# A helical minibinder against a probable phosphoglycerate mutase

The target was a probable phosphoglycerate mutase from Alphaproteobacteria: MILPHIPFVLIRHGQTDANRDNLIAGRTEAQLTEEGRRAAAAMANNSYGQPVMVFTSPQQRARETALLAFPDQTAVVVKDLRERDWGVHEGRPVSELPPRFSTPEGGEAWETLLQRMGSAICECMDLAGSRLPVIVAHSGTVRAARALTGQDATGPSAPNTTPLLYTPASGTWREQPLLAEGMMK

The starting binder had 66 residues: MMIPVDELRERARKASSLEEMDELFSLLFEQYYERRDTNPEEAAELKRMFKRLERRYVQKLEEQQQ

In silico complex, binder last:
Amino acid sequence: MILPHIPFVLIRHGQTDANRDNLIAGRTEAQLTEEGRRAAAAMANNSYGQPVMVFTSPQQRARETALLAFPDQTAVVVKDLRERDWGVHEGRPVSELPPRFSTPEGGEAWETLLQRMGSAICECMDLAGSRLPVIVAHSGTVRAARALTGQDATGPSAPNTTPLLYTPASGTWREQPLLAEGMMK
Amino acid sequence: MMIPVDELRERARKASSLEEMDELFSLLFEQYYERRDTNPEEAAELKRMFKRLERRYVQKLEEQQQ
């Protein structure tokens, strides 16, 4: 699958209790911490330089992050933006994660994740019309986007609440963080 | 839960404030998603409704910036 050459922004949801405690939360719901809520609310001050249309994963941690970060619009819930189902590993320590490209028992294959995230991102691009699509979702979403844009999907997880702008560039893509402090300084 | 397309069309037509429109986008997309593979004609109509609503939304935003 190849993404249309349309810019988009991905935001990993705010820190959750599972993130803080280094536990796997794929399809399992997790709660934003006070730090996660504060960081999400701080994003309400961000400028994207153009009108945006906000989309969110159906999971509570993403929806709440979107609500806090974009208080002036209701994010469109896109079911296929949900995090990877890690099957029997849900709730276990992150140190026990199986290899990324293997299929966790009772969970979701990497290729399935890649396909549904790619299709979901394409749909957000289409639905946003003339506005910049801003997608609030998960570390798995960022990894899928990196794979689909020709970037390294194997590195560290994207930081929480850090908007990542993806721009098409000469037959490839560029990923760059949009930090309110960094971009405004 | 599926909602009849005619009902969704009427809800979209009646929405006049930014808040009313904003509340419909997620519903329209959900209803589109549920039909995407099983009823392509209704799915296409729901996507067209979504896009028309989005254009009306942007137009109303611009009016309020005056």
């Amino acid at each position: 699958m190849i993404l249309p050459h349309i810019p988009f922004v991905l935001i990993r949801h705010g820190q959750t209790d599972a993130n803080r405690d280094n536990l796997i939360a794929g399809r399992t719901e997790a709660q934003l911490t006070e730090e996660g809520r504060r960081a999400a609310a701080a994003m309400a001050n961000n400028s994207y330089g153009q009108p945006v249309m906000v989309f969110t994963s159906p999971q509570q941690r993403a929806r709440e992050t979107a609500l806090l970060a974009f208080p002036d619009q209701t994010a469109v819930v896109v079911k296929d933006l949900r995090e990877r189902d890690w099957g029997v590993h849900e709730g276990r320590p992150v140190s026990e994660l199986p290899p990324r490209f293997s299929t966790p028992e009772g969970g979701e294959a990497w290729e399935t994740l890649l396909q549904r995230m790619g299709s979901a991102i394409c749909e957000c691009m289409d639905l946003a019309g003339s506005r910049l699509p801003v997608i609030v979702a998960h570390s798995g979403t960022v990894r899928a986007a990196r794979a689909l844009t020709g970037q390294d999907a194997t590195g560290p997880s994207a930081p929480n609440t850090t908007p990542l702008l993806y721009t098409p560039a000469s037959g490839t893509w560029r990923e760059q963080p949009l930090l309110a402090e960094g971009m405004m300084k | 839960m599926m909602i009849p397309v005619d009902e969704l069309r009427e809800r979209a037509r009646k929405a006049s404030s930014l808040e009313e429109m904003d509340e419909l986008f997620s519903l329209l997309f959900e209803q589109y998603y549920e039909r995407r593979d099983t009823n392509p004609e209704e799915a296409a109509e729901l996507k067209r409704m979504f896009k028309r609503l989005e254009r009306r939304y942007v137009q109303k935003l611009e009016e309020q910036q005056q």

The site combined a hydrophobic patch (target M53, V76, V78 and L127) with a charged rim (target K79, D80, E123, D126 and R131). Binder helices 2 and 3 lay across it, with F25, F29 and F50 on the patch. All structures and binding outcomes here came from prediction, not experiment. Each variant carried binder substitutions and was compared with the parent sequence, the best design up to that point.

## Helix 3 and the charged rim

V58D was predicted to bind far worse. V58 had packed against target R131, and with aspartate no reliable pose emerged. A carboxylate near arginine might seem attractive, but in this background it apparently could not replace the nonpolar contact.

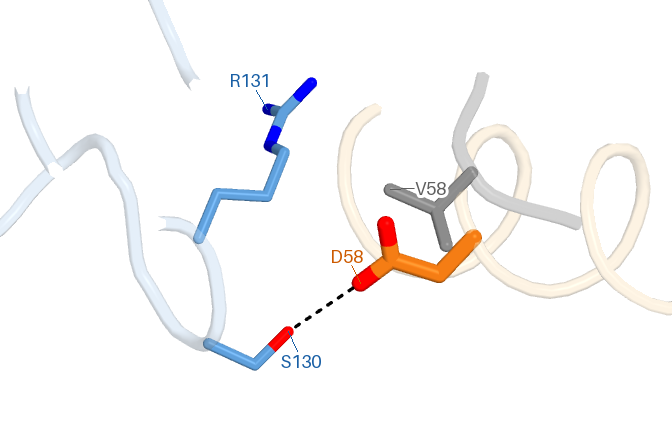
V58D near target S130 and R131, with the old side chain gray, the new one orange and target residues blue. Here and below, any dashes link polar atoms that lie close in one sampled model; the discussion ignores those that don't recur across predictions.

Y57L ranked far lower. Y57 had also rested on target R131, and the leucine variant could not be placed with confidence. An aromatic ring offers arginine a broad, flat face that leucine probably could not imitate.

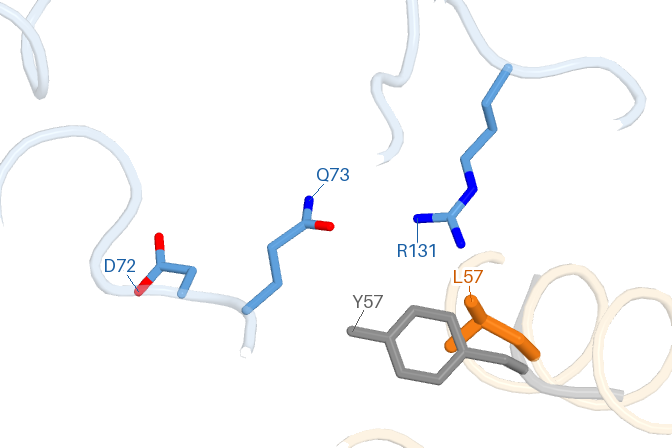
Y57L, overlaid on the parent pose, with target D72, Q73 and R131.

With K51P, computed binding went down sharply. K51 had packed against target D126 and formed a salt bridge with it; the variant's placement was uncertain. Proline removed the charge and, lacking a backbone NH, probably disrupted the middle of helix 3.

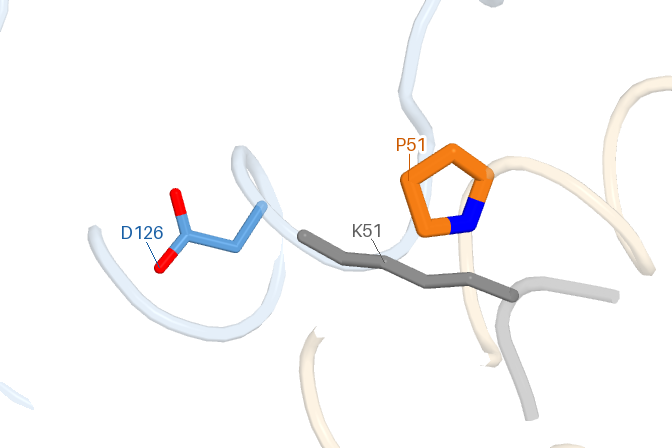
K51P beside target D126.

## Helix 2 and the segment from target T74 to D80

The predicted effect of Y33L was strongly negative. Y33 had lain against target K79 and D80, hydrogen-bonding to the latter, whereas leucine gave no dependable complex. A purely nonpolar side chain seemed ill suited to this charged edge.

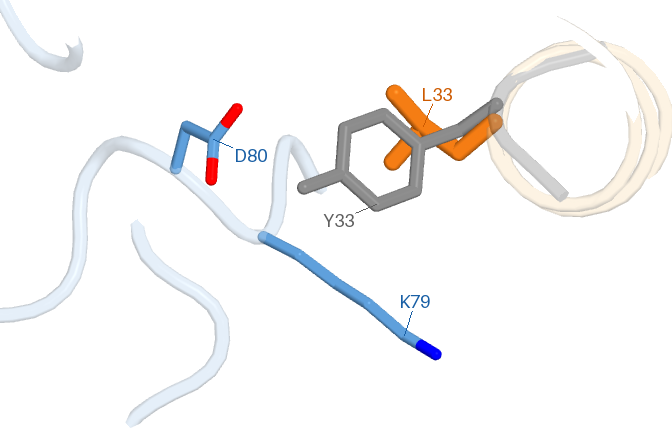
Y33L, overlaid on the parent pose, with target K79 and D80.

D6E+Y33E ranked far higher and became the parent sequence. E33 still packed on target K79 and hydrogen-bonded to its backbone, giving up the tyrosine's contact with target D80. Binder Y32 also lost its hydrogen bond to target E123. Position 6, in helix 1, made no lasting contact before or after. A polar acceptor beside the lysine was the likelier source of the gain, although neither substitution was tested alone.

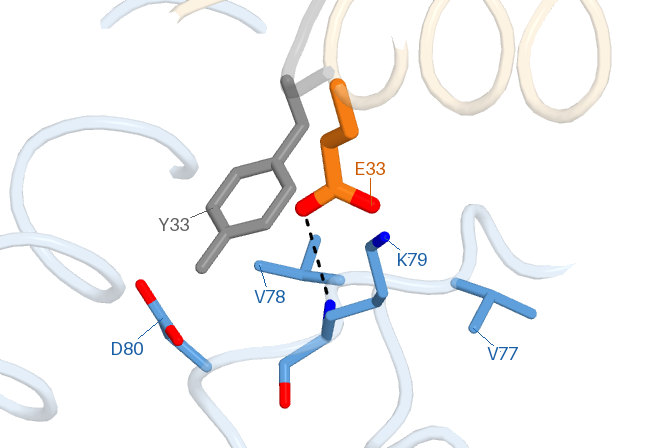
Y33E with target V77, V78, K79 and D80.

S26V+K51Y was predicted to diminish binding greatly. S26 had hydrogen-bonded to the backbone of target V77, and K51 had paired with target D126. The variant lacked both the serine hydroxyl and the lysine charge and found no convincing pose, but the two effects could not be separated.

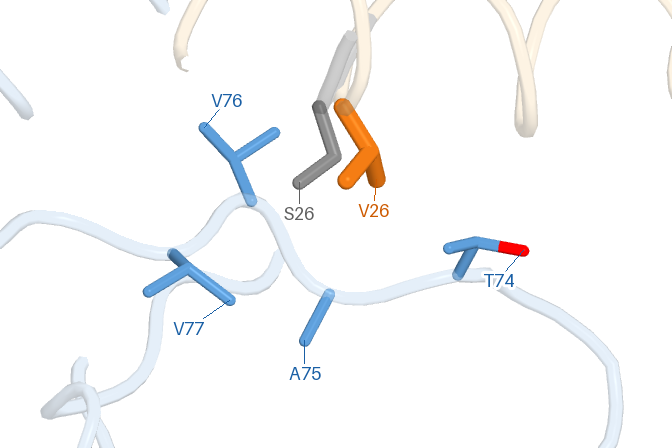
S26V, overlaid on the parent pose, with target T74 through V77.

## The target's R131 loop and binder positions outside the site

Computed binding fell steeply with E54M+L61P. In helix 3, E54 had packed on target A128 and formed a salt bridge with target R131, while L61 had touched target P51. The model no longer settled on a pose, perhaps because methionine removed the charge, proline disturbed the helix, or both.

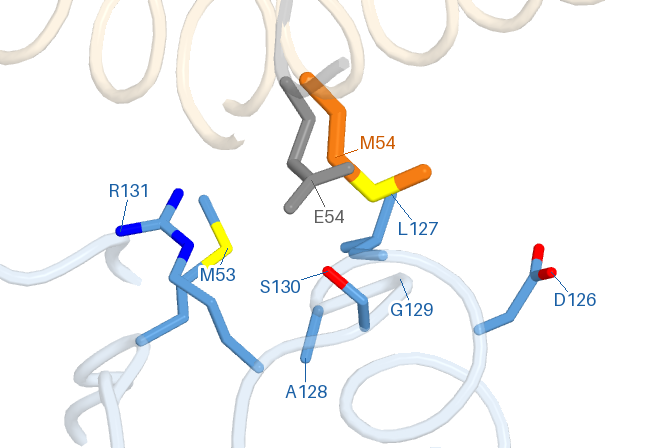
E54M, overlaid on the parent pose, with target M53 and D126 through R131.

L28I was predicted to bind better and was carried forward. Neither leucine nor isoleucine at this helix 2 position held a steady contact with the target, so the contacts did not explain the gain. A change in the binder's own packing was one possibility.

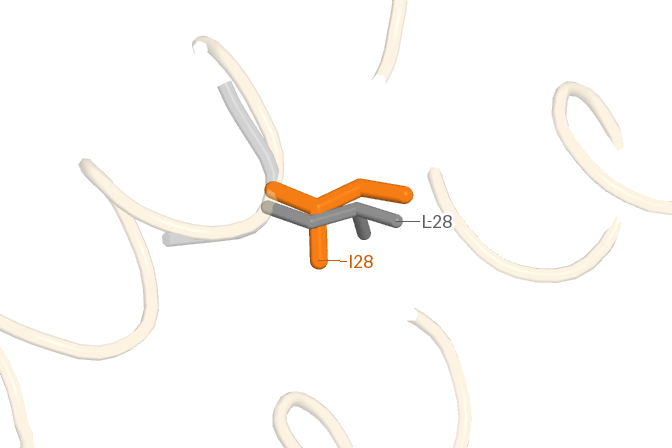
L28I, with no target residue near enough to draw.

K60L ranked lower. This helix 3 position also stayed clear of the target with either side chain, leaving the loss without an explanation at the interface.

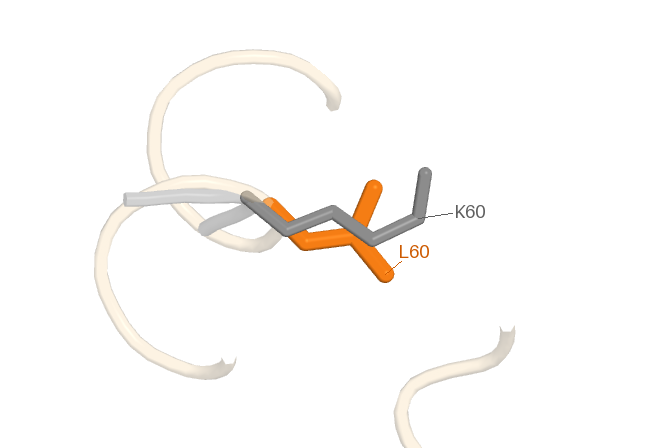
K60L, with no target residue within drawing range.

For E54L, the predicted effect was large and negative. The contacts of E54 with target A128 and R131 gave way to an unresolved pose. This single substitution showed that position 54 mattered in itself, and suggested that nonpolar bulk could not stand in for glutamate.

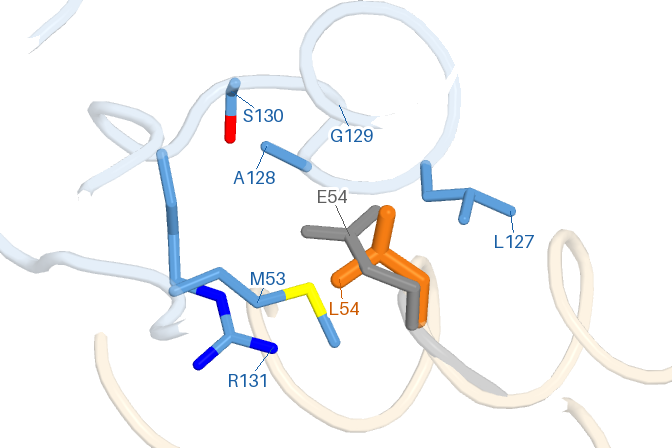
E54L, overlaid on the parent pose, with target M53 and L127 through R131.

## The hydrophobic patch and its polar border

S26P+F29Y+V58D was predicted to boost binding and became the parent sequence. P26 traded the serine's hydrogen bonds to the backbone of target A75 and V77 for packing on target T74 and V76. Y29 kept the phenylalanine's contacts with target V76, V78, E123 and L127 and added a hydrogen bond to E123, as suits a ring where nonpolar surface meets charge. D58 left target R131 to pack on target S130 and hydrogen-bond to its side chain and backbone.

The neighbors adjusted as well. Binder D22 left target Q73 and T74 for a salt bridge with target R131, binder Y57 gained a hydrogen bond to that arginine, and binder E54 reached target G129. No single substitution could take the credit. V58D alone had ranked far lower in the starting design, so its effect appeared to depend on the surrounding sequence.

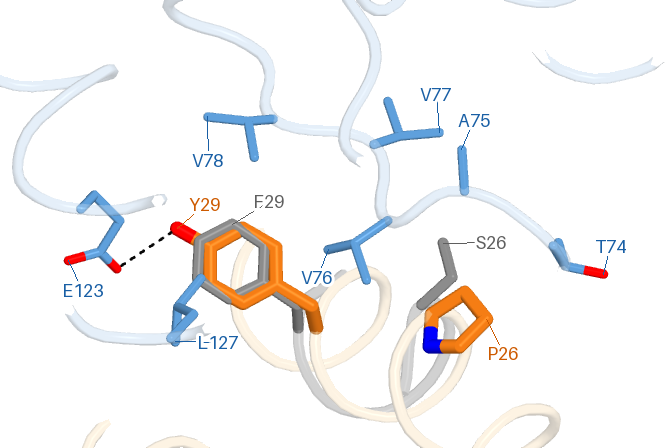
F29Y and S26P with target T74 through V78, E123 and L127.

E33D+K51Y+D58N was predicted to bind worse. The shorter D33 formed a salt bridge with target K79 but lost the backbone hydrogen bond and the packing on target V78 and K79. Y51 packed on target D126 with a hydrogen bond in place of the salt bridge, and N58 kept only a hydrogen bond to the side chain of target S130.

Elsewhere, binder R36 gained a salt bridge with target E123 and binder E54 a hydrogen bond to the target S130 backbone. However, binder K47 lost target E123 and L127, and E54 lost target A128. The new polar pairings apparently did not repay these scattered losses.

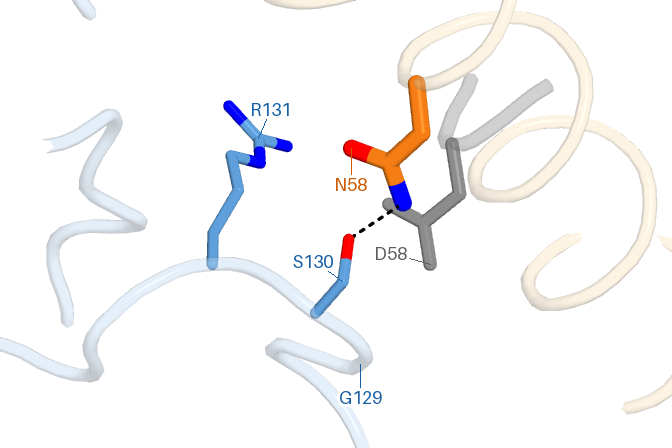
D58N with target G129, S130 and R131.

Y29W+R36Q+E54D lowered computed binding drastically. Y29 had covered the patch, R36 had paired with target D80, and E54 had rested on target A128 and G129. No trustworthy pose remained. A bulkier ring, a missing charge or a shorter acid could each have been responsible.

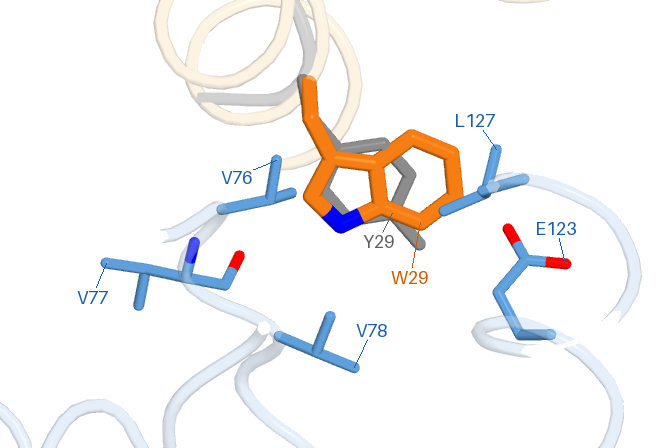
Y29W, overlaid on the parent pose, with target V76, V77, V78, E123 and L127.

## Binder positions 54, 33 and 61 around the patch

E54Y ranked far below the parent sequence. Glutamate had fitted against target A128 and G129, while the tyrosine variant could not be docked reliably. As with leucine, the result suggested that this loop suited a slender, charged side chain better than a bulky, neutral one.

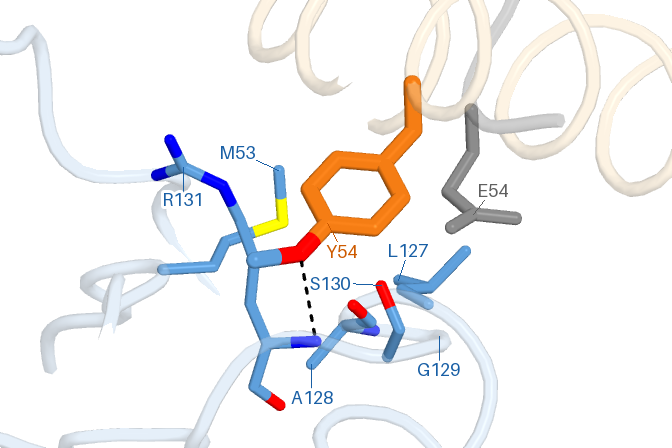
E54Y with target M53 and L127 through R131.

E33R+F50T+L61Y was predicted to bind much worse. The binder adopted a different pose, in which R33 had left target V78 and K79 and only grazed target L23. T50 made no stable contact where F50 had covered target M53 and L127. Y61 moved from target P51 to target V77, packing there and hydrogen-bonding to the backbone. Reversing the charge beside the lysine and removing a central aromatic ring were both plausible causes of the shift.

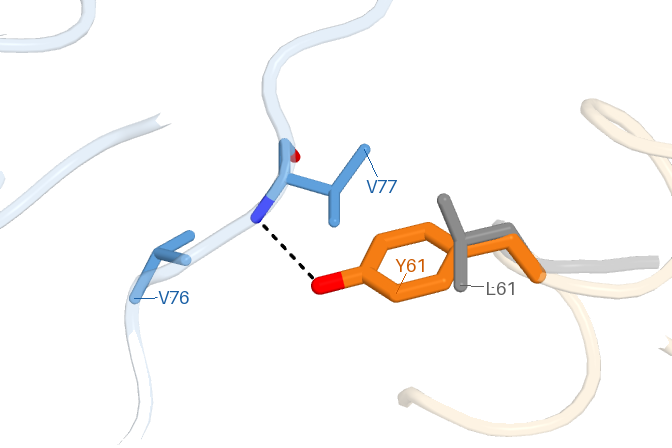
L61Y with target V76 and V77, the old binder overlaid on the new pose.

The predicted effect of E33I+L61Y was strongly negative. E33 had held the target K79 backbone and L61 had packed on target P51, but the variant had no well-defined placement. Isoleucine, like leucine, could offer no side-chain hydrogen bond at position 33, though the larger residue at 61 may also have contributed.

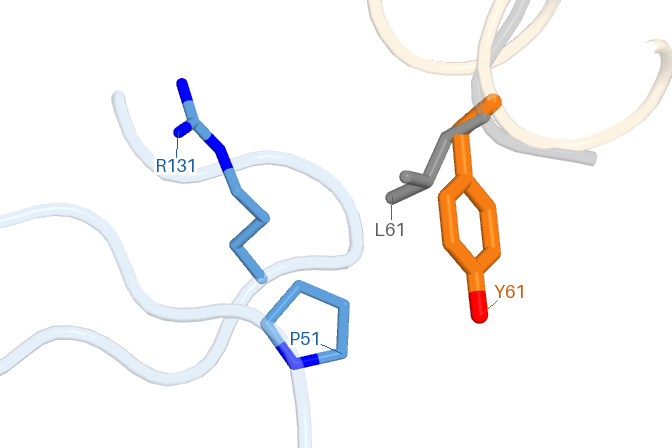
L61Y, overlaid on the parent pose, with target P51 and R131.

With E33M+E54N, computed binding went far down. M33 lost its hold on target V78 and K79. N54 exchanged packing on target A128 and G129 for hydrogen bonds to target R131 and the backbone of target L127 and A128. Binder P26 gained target A75, while binder D58 lost its packing and backbone hydrogen bond at target S130. The added hydrogen bonds seemingly could not offset what was lost at both edges of the site.

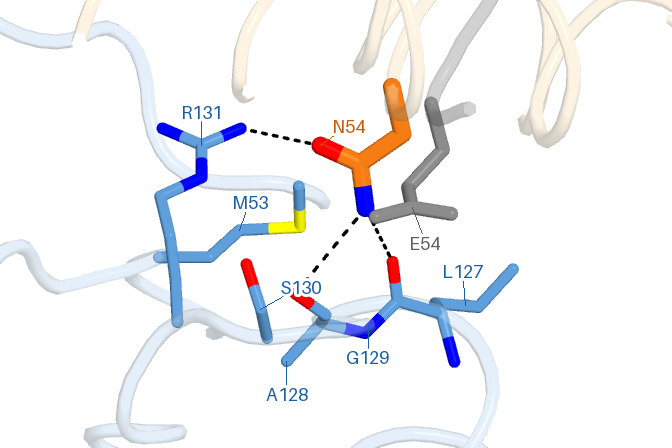
E54N with target M53 and L127 through R131.

## The assembled interface

The best design combined D6E, S26P, L28I, F29Y, Y33E and V58D. It ranked far above the start, and its interface was predicted with confidence.

Its sequence was: MMIPVEELRERARKASSLEEMDELFPLIYEQYEERRDTNPEEAAELKRMFKRLERRYDQKLEEQQQ

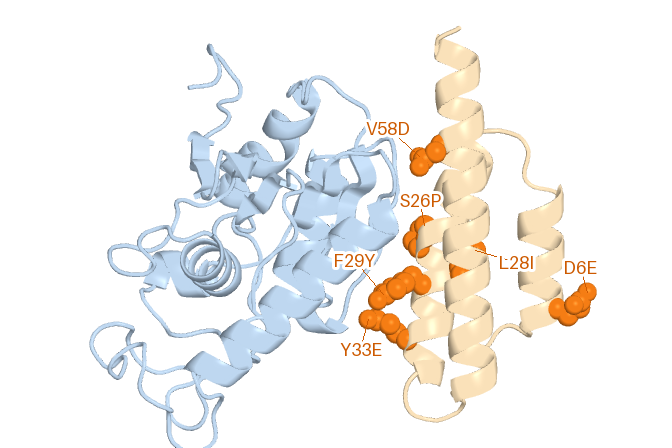
The final complex, with the target pale blue, the binder pale orange and side chains that differ from the start as orange spheres.

The predictions favored an aromatic center, with binder F25, Y29 and F50 covering target M53, V76, V78 and L127, and the Y29 hydroxyl reaching target E123. Binder P26 and L61 added nonpolar packing at the margins.

Around that center, they favored matched charges: binder R36, K47 and K51 against target D80, E123 and D126, respectively, and binder D22 against target R131, alongside the ring of binder Y57. Glutamate was preferred at binder position 33, by the target K79 backbone, and at 54, by target A128 and G129. Aspartate at 58 suited target S130, but ranked higher only in the company of other substitutions.

The changes to avoid, by these predictions, were aliphatic side chains at 33 or 57, replacement of E54 and proline within helix 3, with the caution that several were tested only in combination.